Mutations in a nanobody designed against an Xre/MbcA/ParS-like antitoxin domain protein

The target is the antitoxin Xre/MbcA/ParS-like toxin-binding domain-containing protein from Micrococcaceae.

Target sequence: MAVPAGPSDQHEAHDAARARSAEPIAALSRALESIDGDVSPQLARAVQARINVVKQIGREFGLLTESEAQAALGQGNATDLPYFGLQYRGETLYPGFLFERSPGGGAPMRVRPLLKDLKKIAGECGWDGQDIVVWMTSPTTWFADHGRPVDHLHEPAKVIAALTDQAGTQW

Starting nanobody (VHH), numbered sequentially along the chain: DVQLQASGGGSVQAGGSLRLSCVASQNVSIFKKVGWYRQVPGSQRERVALIFLGVAVYAGSVEGRFTISRDNAKNSIYLQMNNLKPEDSAVYYCRAASDSDYWGQGTQVTVSS

Modelled complex:
Amino acid sequence: MAVPAGPSDQHEAHDAARARSAEPIAALSRALESIDGDVSPQLARAVQARINVVKQIGREFGLLTESEAQAALGQGNATDLPYFGLQYRGETLYPGFLFERSPGGGAPMRVRPLLKDLKKIAGECGWDGQDIVVWMTSPTTWFADHGRPVDHLHEPAKVIAALTDQAGTQW
Amino acid sequence: DVQLQASGGGSVQAGGSLRLSCVASQNVSIFKKVGWYRQVPGSQRERVALIFLGVAVYAGSVEGRFTISRDNAKNSIYLQMNNLKPEDSAVYYCRAASDSDYWGQGTQVTVSS
Repeated sequence: MAVPAGPSDQHEAHDAARARSAEPIAALSRALESIDGDVSPQLARAVQARINVVKQIGREFGLLTESEAQAALGQGNATDLPYFGLQYRGETLYPGFLFERSPGGGAPMRVRPLLKDLKKIAGECGWDGQDIVVWMTSPTTWFADHGRPVDHLHEPAKVIAALTDQAGTQW
Repeated sequence: DVQLQASGGGSVQAGGSLRLSCVASQNVSIFKKVGWYRQVPGSQRERVALIFLGVAVYAGSVEGRFTISRDNAKNSIYLQMNNLKPEDSAVYYCRAASDSDYWGQGTQVTVSS
């Protein structure tokens, strides 16, 4: 399925009048194609970049809807999860890397405990949850392997320290 | 594009068993979510079972009776349904998802009392 460059998306067959009519790429691309409400090219590129990140997360980690997240967590604590929700197609979607298996290895799953710390740091620095999600998936030299924070979730204290350094840096 | 082919439905007496199969046209391991859903005419499609991060989650009405599994070597997703009840009668749809959702065509399950 081809998507045109820039602010538009070409798969017009996806405009059917259903809940899926907000197909994220097609709906956003149509909004951007009607930029004659004068959306700047810079805004259009930024919106497309965010869409691309959401699609990559879906391919690499999966995305859970609110209903799926609730089913996966059961009665478990979800207090910090909403901060990290991505808005996409009129839904809130949660990257799969926000969750971990319970110690027993089965259901229910749980939200990674480090999210509380990341939320606190982000709030102090004016970052929203989507900013954190982008940061989590961006390579950085802060780690010796020059990898992404998401690749270091097995060592959460280092991820927390990395965000503290990179978001909270003041000279 | 990914195609999913569901099969294994049929008619069975209450208390019986059926095994549903869903074969994907691509390697099923690339999908982060796989599941089975069911729909009775006139109602919304409901989630029966889902695998995510290697963890299976079930609707309360089927827990303990149904088992979802995937077999990457056969590109297949299965639903083993035991101790079937008349209220399990529905069209069953498989689902596989990553950044996009794909659905099978459905297979009818009918449980007679």

None of these binders has been made or tested, so every structure and binding effect below is a prediction.

Mutant 1. F52M is predicted to bind far more loosely than the starting design. In the binder's CDR2, Phe52 rests against target Gly62, Leu64, Gly96 and Met109, whereas the methionine mutant cannot be placed reliably on the target. Glycines leave backbone exposed, which probably suits a flat, rigid ring better than a flexible chain. The starting design remains the current lead.

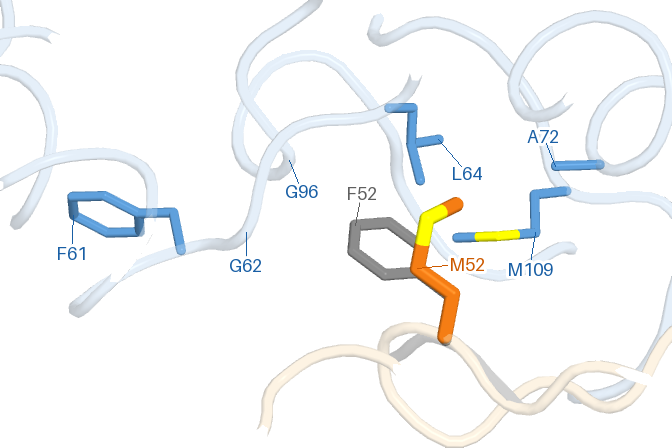
F52M laid onto the earlier pose near target Gly62, Leu64, Gly96 and Met109, with the old side chain gray, the new one orange and target residues blue. These views use one predicted model apiece and draw its polar contacts as dashes; only those that persist from model to model count as bonds in the text.

Mutant 2. F52M with V55T makes the modelled binding far worse. Binder Val55, also in CDR2, lies against the target loop bearing Arg101, Gly106, Ala107 and Met109. Threonine keeps its shape but adds a hydroxyl. No dependable pose emerges, and since F52M alone does the same, this says little about threonine. Neither mutation is kept.

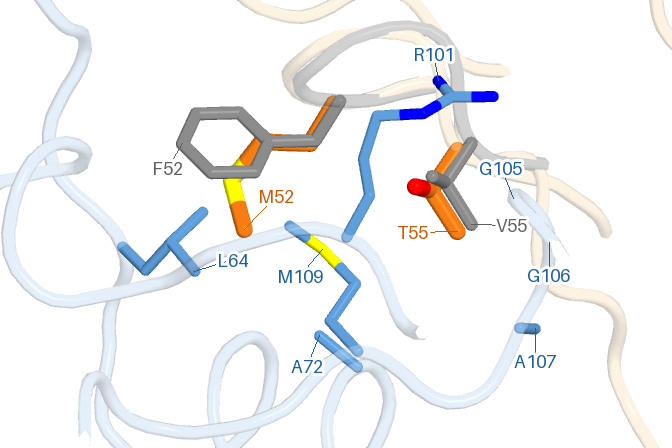
F52M and V55T laid onto the earlier pose, with target Leu64, Arg101, Gly106, Ala107 and Met109.

Mutant 3. Judged against the current lead, F52M with D99S greatly diminishes predicted binding. In CDR3, binder Asp99 touches Lys55 and Arg59 on a target helix and forms a salt bridge with the arginine. Serine lacks that charge, but the binder's placement is again uncertain, and F52M could account for the whole loss. The lead is unchanged.

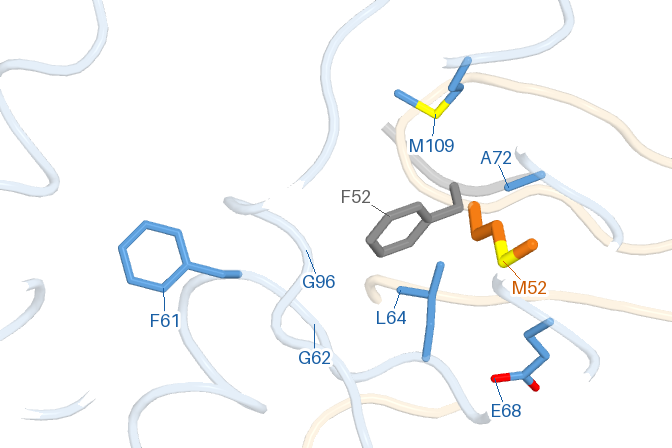
F52M beside target Gly62, Leu64, Gly96 and Met109.

Mutant 4. Predicted binding after L53N is stronger. Binder Leu53 in CDR2 touches target Phe99 and Met109, and its backbone hydrogen-bonds to target Arg101. Asparagine keeps the backbone bond and gives up the hydrophobic contacts. The contacts do not explain the gain, though they suggest that this position can do without a nonpolar side chain. This mutant becomes the current lead.

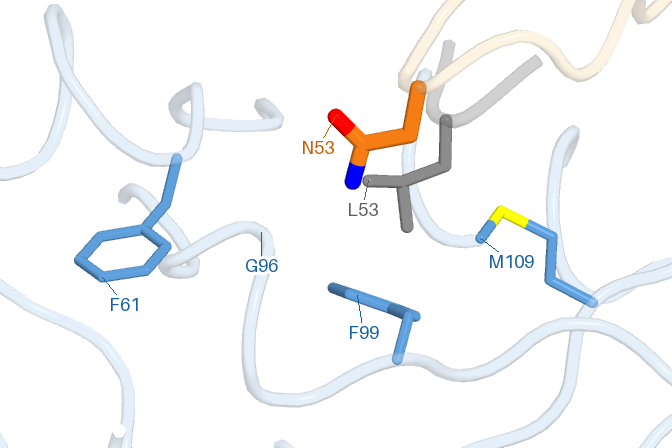
L53N with target Phe61, Gly96, Phe99 and Met109.

Mutant 5. N53W with V55I appears, in the prediction, to compromise binding severely. Binder Trp53 reaches target Phe61 and Gly96 and hydrogen-bonds to the Phe61 backbone, but the bond to Arg101 disappears. Binder Ile55 trades target Gly106 and Ala107 for Pro108, and binder Lys33 loses target Leu64. The added bulk may unseat CDR2, though neither mutation can be singled out. Both are dropped.

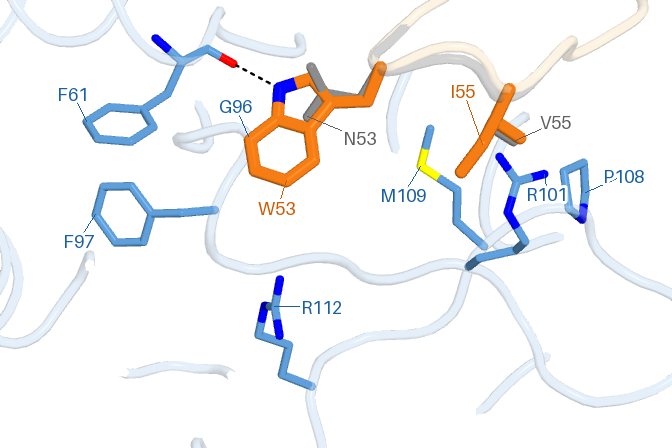
N53W and V55I, with the old binder laid onto the new pose, near target Phe61, Gly96, Arg101, Pro108 and Met109.

Mutant 6. L50H with V57Y is expected to bind much more loosely than the current lead. These CDR2 positions face a target helix, Leu50 against Glu68 and Val57 against Ala71 and Ala72. The mutant has no well-defined pose. Histidine may be too polar there, or tyrosine too large for the alanine patch, but the effects cannot be separated. The lead stays.

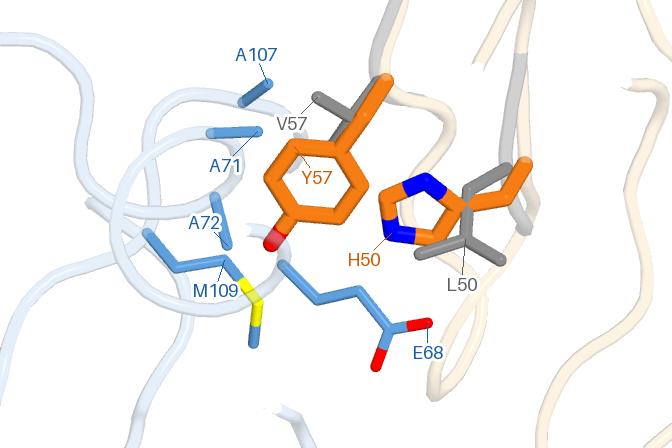
L50H and V57Y laid onto the earlier pose, with target Glu68, Ala71 and Ala72.

Mutant 7. L50I with D99T makes the binder engage the target less well in the model. Binder Ile50 still meets target Glu68, while Thr99 touches target Val54, Lys55 and Tyr88 and no longer reaches Arg59. Binder Tyr37 and Asn53 gain hydrogen bonds to target Glu68 and the Phe61 backbone, respectively, but framework Arg47 loses its bonds to target Ser67 and binder Lys33 leaves Leu64. The losses at Arg59 and Ser67 may outweigh the gains. Neither mutation is retained.

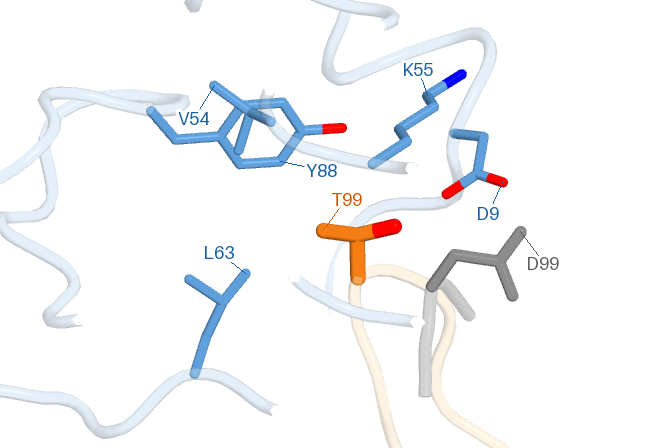
D99T, with the old binder laid onto the new pose, near target Val54, Lys55 and Tyr88.

Mutant 8. Against the current lead, F52V with V57M sharply reduces computed binding. Valine is probably too short to cover target Gly62, Leu64 and Gly96 as binder Phe52 does, and methionine puts a longer chain opposite target Ala71 and Ala72. The model settles on no trustworthy pose. This fits a need for the ring at 52, although V57M may contribute. Both are discarded.

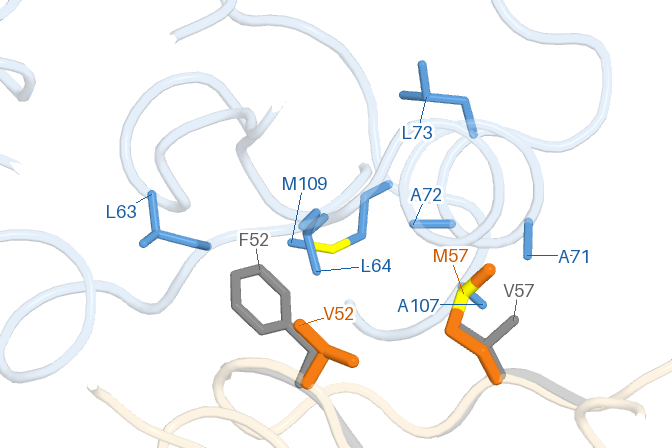
F52V and V57M laid onto the earlier pose, with target Leu64, Ala71, Ala72 and Met109.

Mutant 9. Modelled binding after V55Q is weaker. Binder Gln55 hydrogen-bonds to target Arg101 and the Gly106 backbone and still touches Ala107 and Met109, but the binder moves on the target. The new bonds apparently do not repay the loss of valine's compact fit against this loop. Val55 stays.

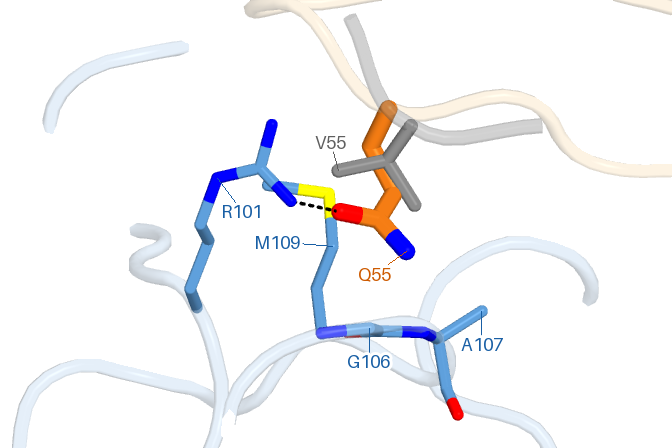
V55Q with target Arg101, Gly106, Ala107 and Met109.

Mutant 10. L50F with D99Y appears to boost predicted binding. Binder Phe50 lies against target Glu68 as leucine did. Tyr99 gives up the salt bridge but keeps contact with target Lys55 and Arg59, whose long side chains can lie along an aromatic ring. Binder Tyr37 gains a hydrogen bond to Glu68 and Asn53 one to the target Phe61 backbone, while binder Lys33 loses Leu64. Those same shifts occur in mutant 7, so they are unlikely to explain the gain by themselves. The pair carries forward into the new lead, with its credit undivided.

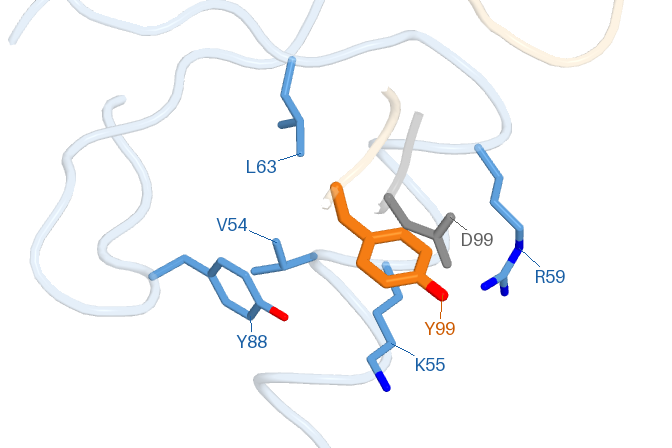
D99Y with target Val54, Lys55, Arg59 and Tyr88.

Mutant 11. The combination of N53L, V57I and R95K is predicted to bind more tightly than the current lead. Binder Leu53 gives up the bond to target Phe61, regains Phe99 and Met109, and keeps its backbone bond to Arg101. Ile57 still covers target Ala71 and Ala72, and Lys95 in CDR3 preserves the salt bridge to target Glu68. Binder Phe52 exchanges target Gly62 for Phe99. Since asparagine outperforms leucine in mutant 4, the gain may come from the other mutations or the changed surroundings. All three enter the lead.

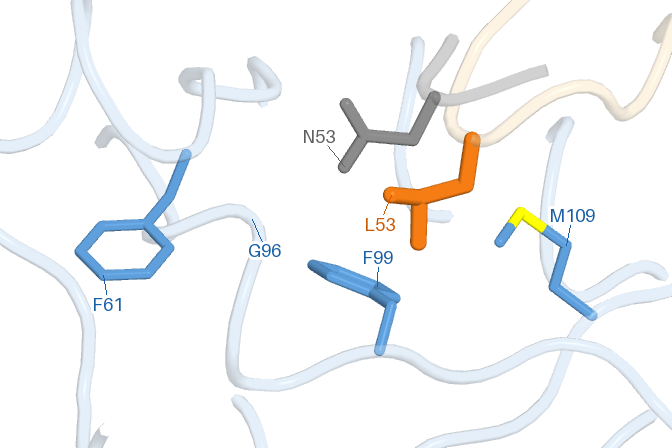
N53L with target Phe61, Gly96, Phe99 and Met109.

Mutant 12. K32Y makes the binder's predicted hold on the target far worse. In CDR1, Lys32 runs along target Glu60, Phe61 and Gly62 at the end of a helix. Tyrosine keeps Gly62 and adds contact with target Leu63, including a hydrogen bond to its backbone, but leaves Glu60 and Phe61. A flexible, positive side chain plausibly suits this acidic helix end better. Lys32 stays.

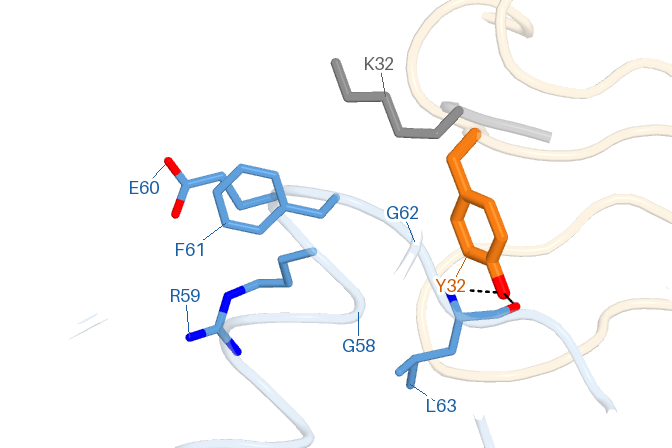
K32Y with target Glu60, Phe61, Gly62 and Leu63.

Mutant 13. Compared with the current lead, V55I diminishes expected binding. Binder Ile55 touches the same target residues as valine, Arg101, Gly106, Ala107 and Met109, but binder Phe52 slips from target Phe99 back to Gly62. Even one extra carbon may be enough to nudge CDR2 in a snug site. The mutation is not kept.

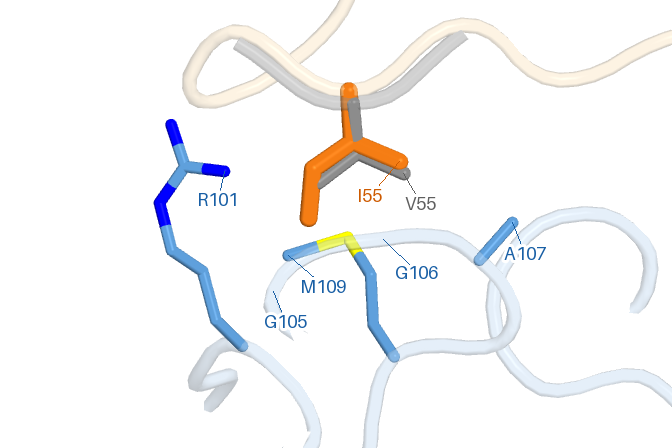
V55I with target Arg101, Gly106, Ala107 and Met109.

Mutant 14. Computed binding after F50L, I57V and S98R is much weaker. Binder Leu50 only grazes target Glu68, while Val57 still meets Ala71 and Ala72. In CDR3, Ser98 is marginal to the interface, and arginine there contacts target Arg59, bringing like charges together. Binder Phe52 again trades target Phe99 for Gly62. Repulsion and thinner packing are both plausible causes, and neither is isolated. The lead stands.

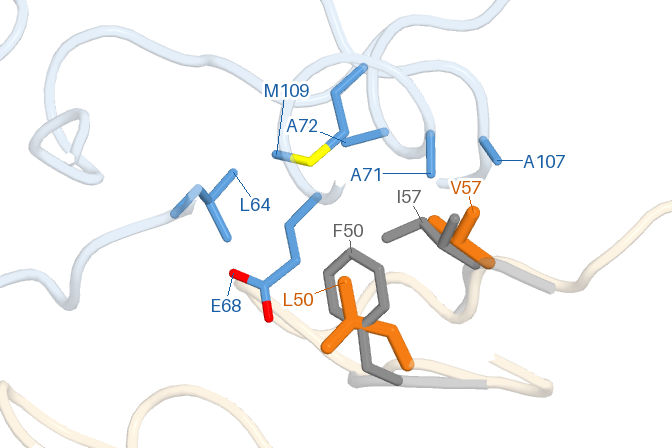
F50L and I57V with target Leu64, Glu68, Ala71 and Ala72.

Mutant 15. Together, I30V, V55F and I57V appear to compromise modelled binding heavily. Binder position 30 in CDR1 skims target Arg59 with either residue, and Val57 keeps the alanine contacts. Binder Phe55 retains target Arg101 and Met109 but loses Gly106 and Ala107, and the pose changes. Binder Phe52 and Leu53 both leave target Phe99, and Leu53 loses its backbone bond to Arg101. Crowding at 55 is a reasonable suspect, given the single mutations there. None is carried forward.

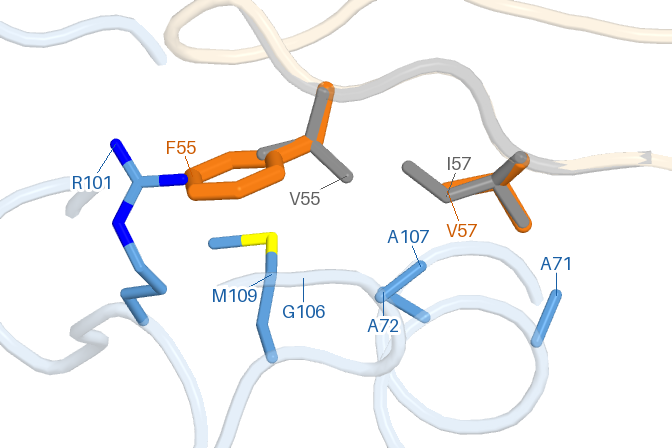
V55F and I57V, with the old binder laid onto the new pose, near target Ala71, Ala72, Arg101 and Met109.

Mutant 16. F50Y with L53I is predicted to bind far more loosely than the current lead. Binder Tyr50 adds a hydrogen bond to the backbone of target Glu68. Ile53 keeps target Met109 and the bond to Arg101 but loses Phe99, as does binder Phe52, which returns to Gly62. Either the hydroxyl or isoleucine's branching could be disturbing CDR2. Both mutations are dropped.

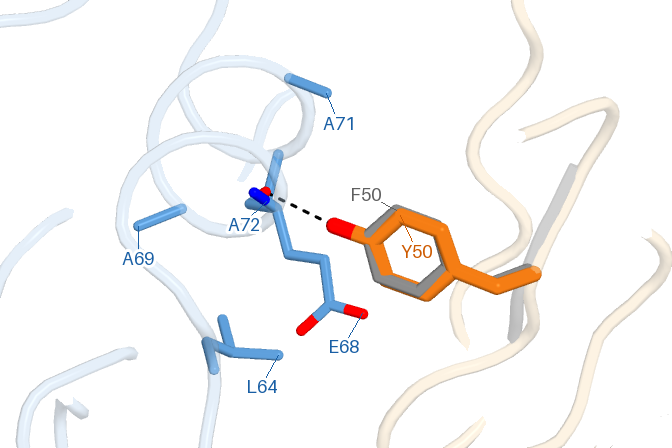
F50Y with target Leu64, Glu68, Ala71 and Ala72.

The best design overall is mutant 11, which differs from the start by L50F, V57I, R95K and D99Y. It is predicted to bind far better than the starting design, and its interface is modelled with confidence.

Final sequence: DVQLQASGGGSVQAGGSLRLSCVASQNVSIFKKVGWYRQVPGSQRERVAFIFLGVAIYAGSVEGRFTISRDNAKNSIYLQMNNLKPEDSAVYYCKAASYSDYWGQGTQVTVSS

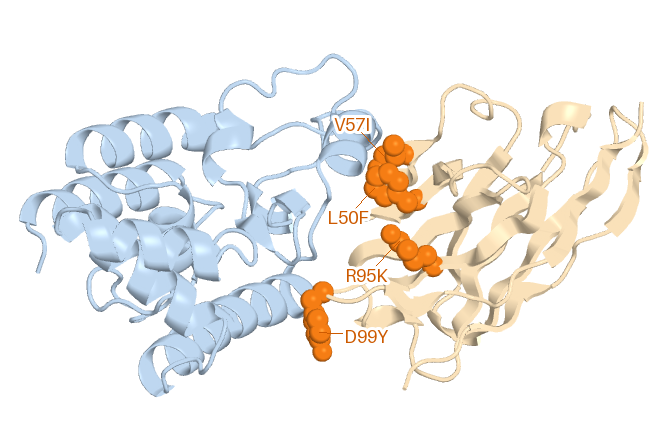
The final complex, with the target pale blue, the binder pale orange and side chains that differ from the start as orange spheres.

The predictions favor a closely fitted CDR2. Binder position 52 does best as phenylalanine, over target Leu64, Gly96, Phe99 and Met109. Position 55 prefers compact valine against the Arg101 to Met109 loop. Position 53 accommodates leucine or asparagine, each with a backbone bond to target Arg101. Isoleucine at 57 suits target Ala71 and Ala72, and phenylalanine at 50 and tyrosine at 99 are favored as a pair, the latter against target Lys55 and Arg59.

The favored polar anchor is target Glu68, held by salt bridges from binder Lys33 and a positive residue at 95, plus a hydrogen bond from Tyr37. Binder Arg47 bonds to neighboring target Ser67, and binder Lys32 is preferred beside target Glu60.

The predictions argue against replacing the ring at 52, enlarging 55 or putting tyrosine at 32. Tryptophan or isoleucine at 53, histidine, isoleucine or tyrosine at 50, long side chains at 57 and arginine at 98 also merit caution, although each is seen only in combination. An added hydrogen bond is no assurance of better predicted binding when existing contacts are disturbed to make it.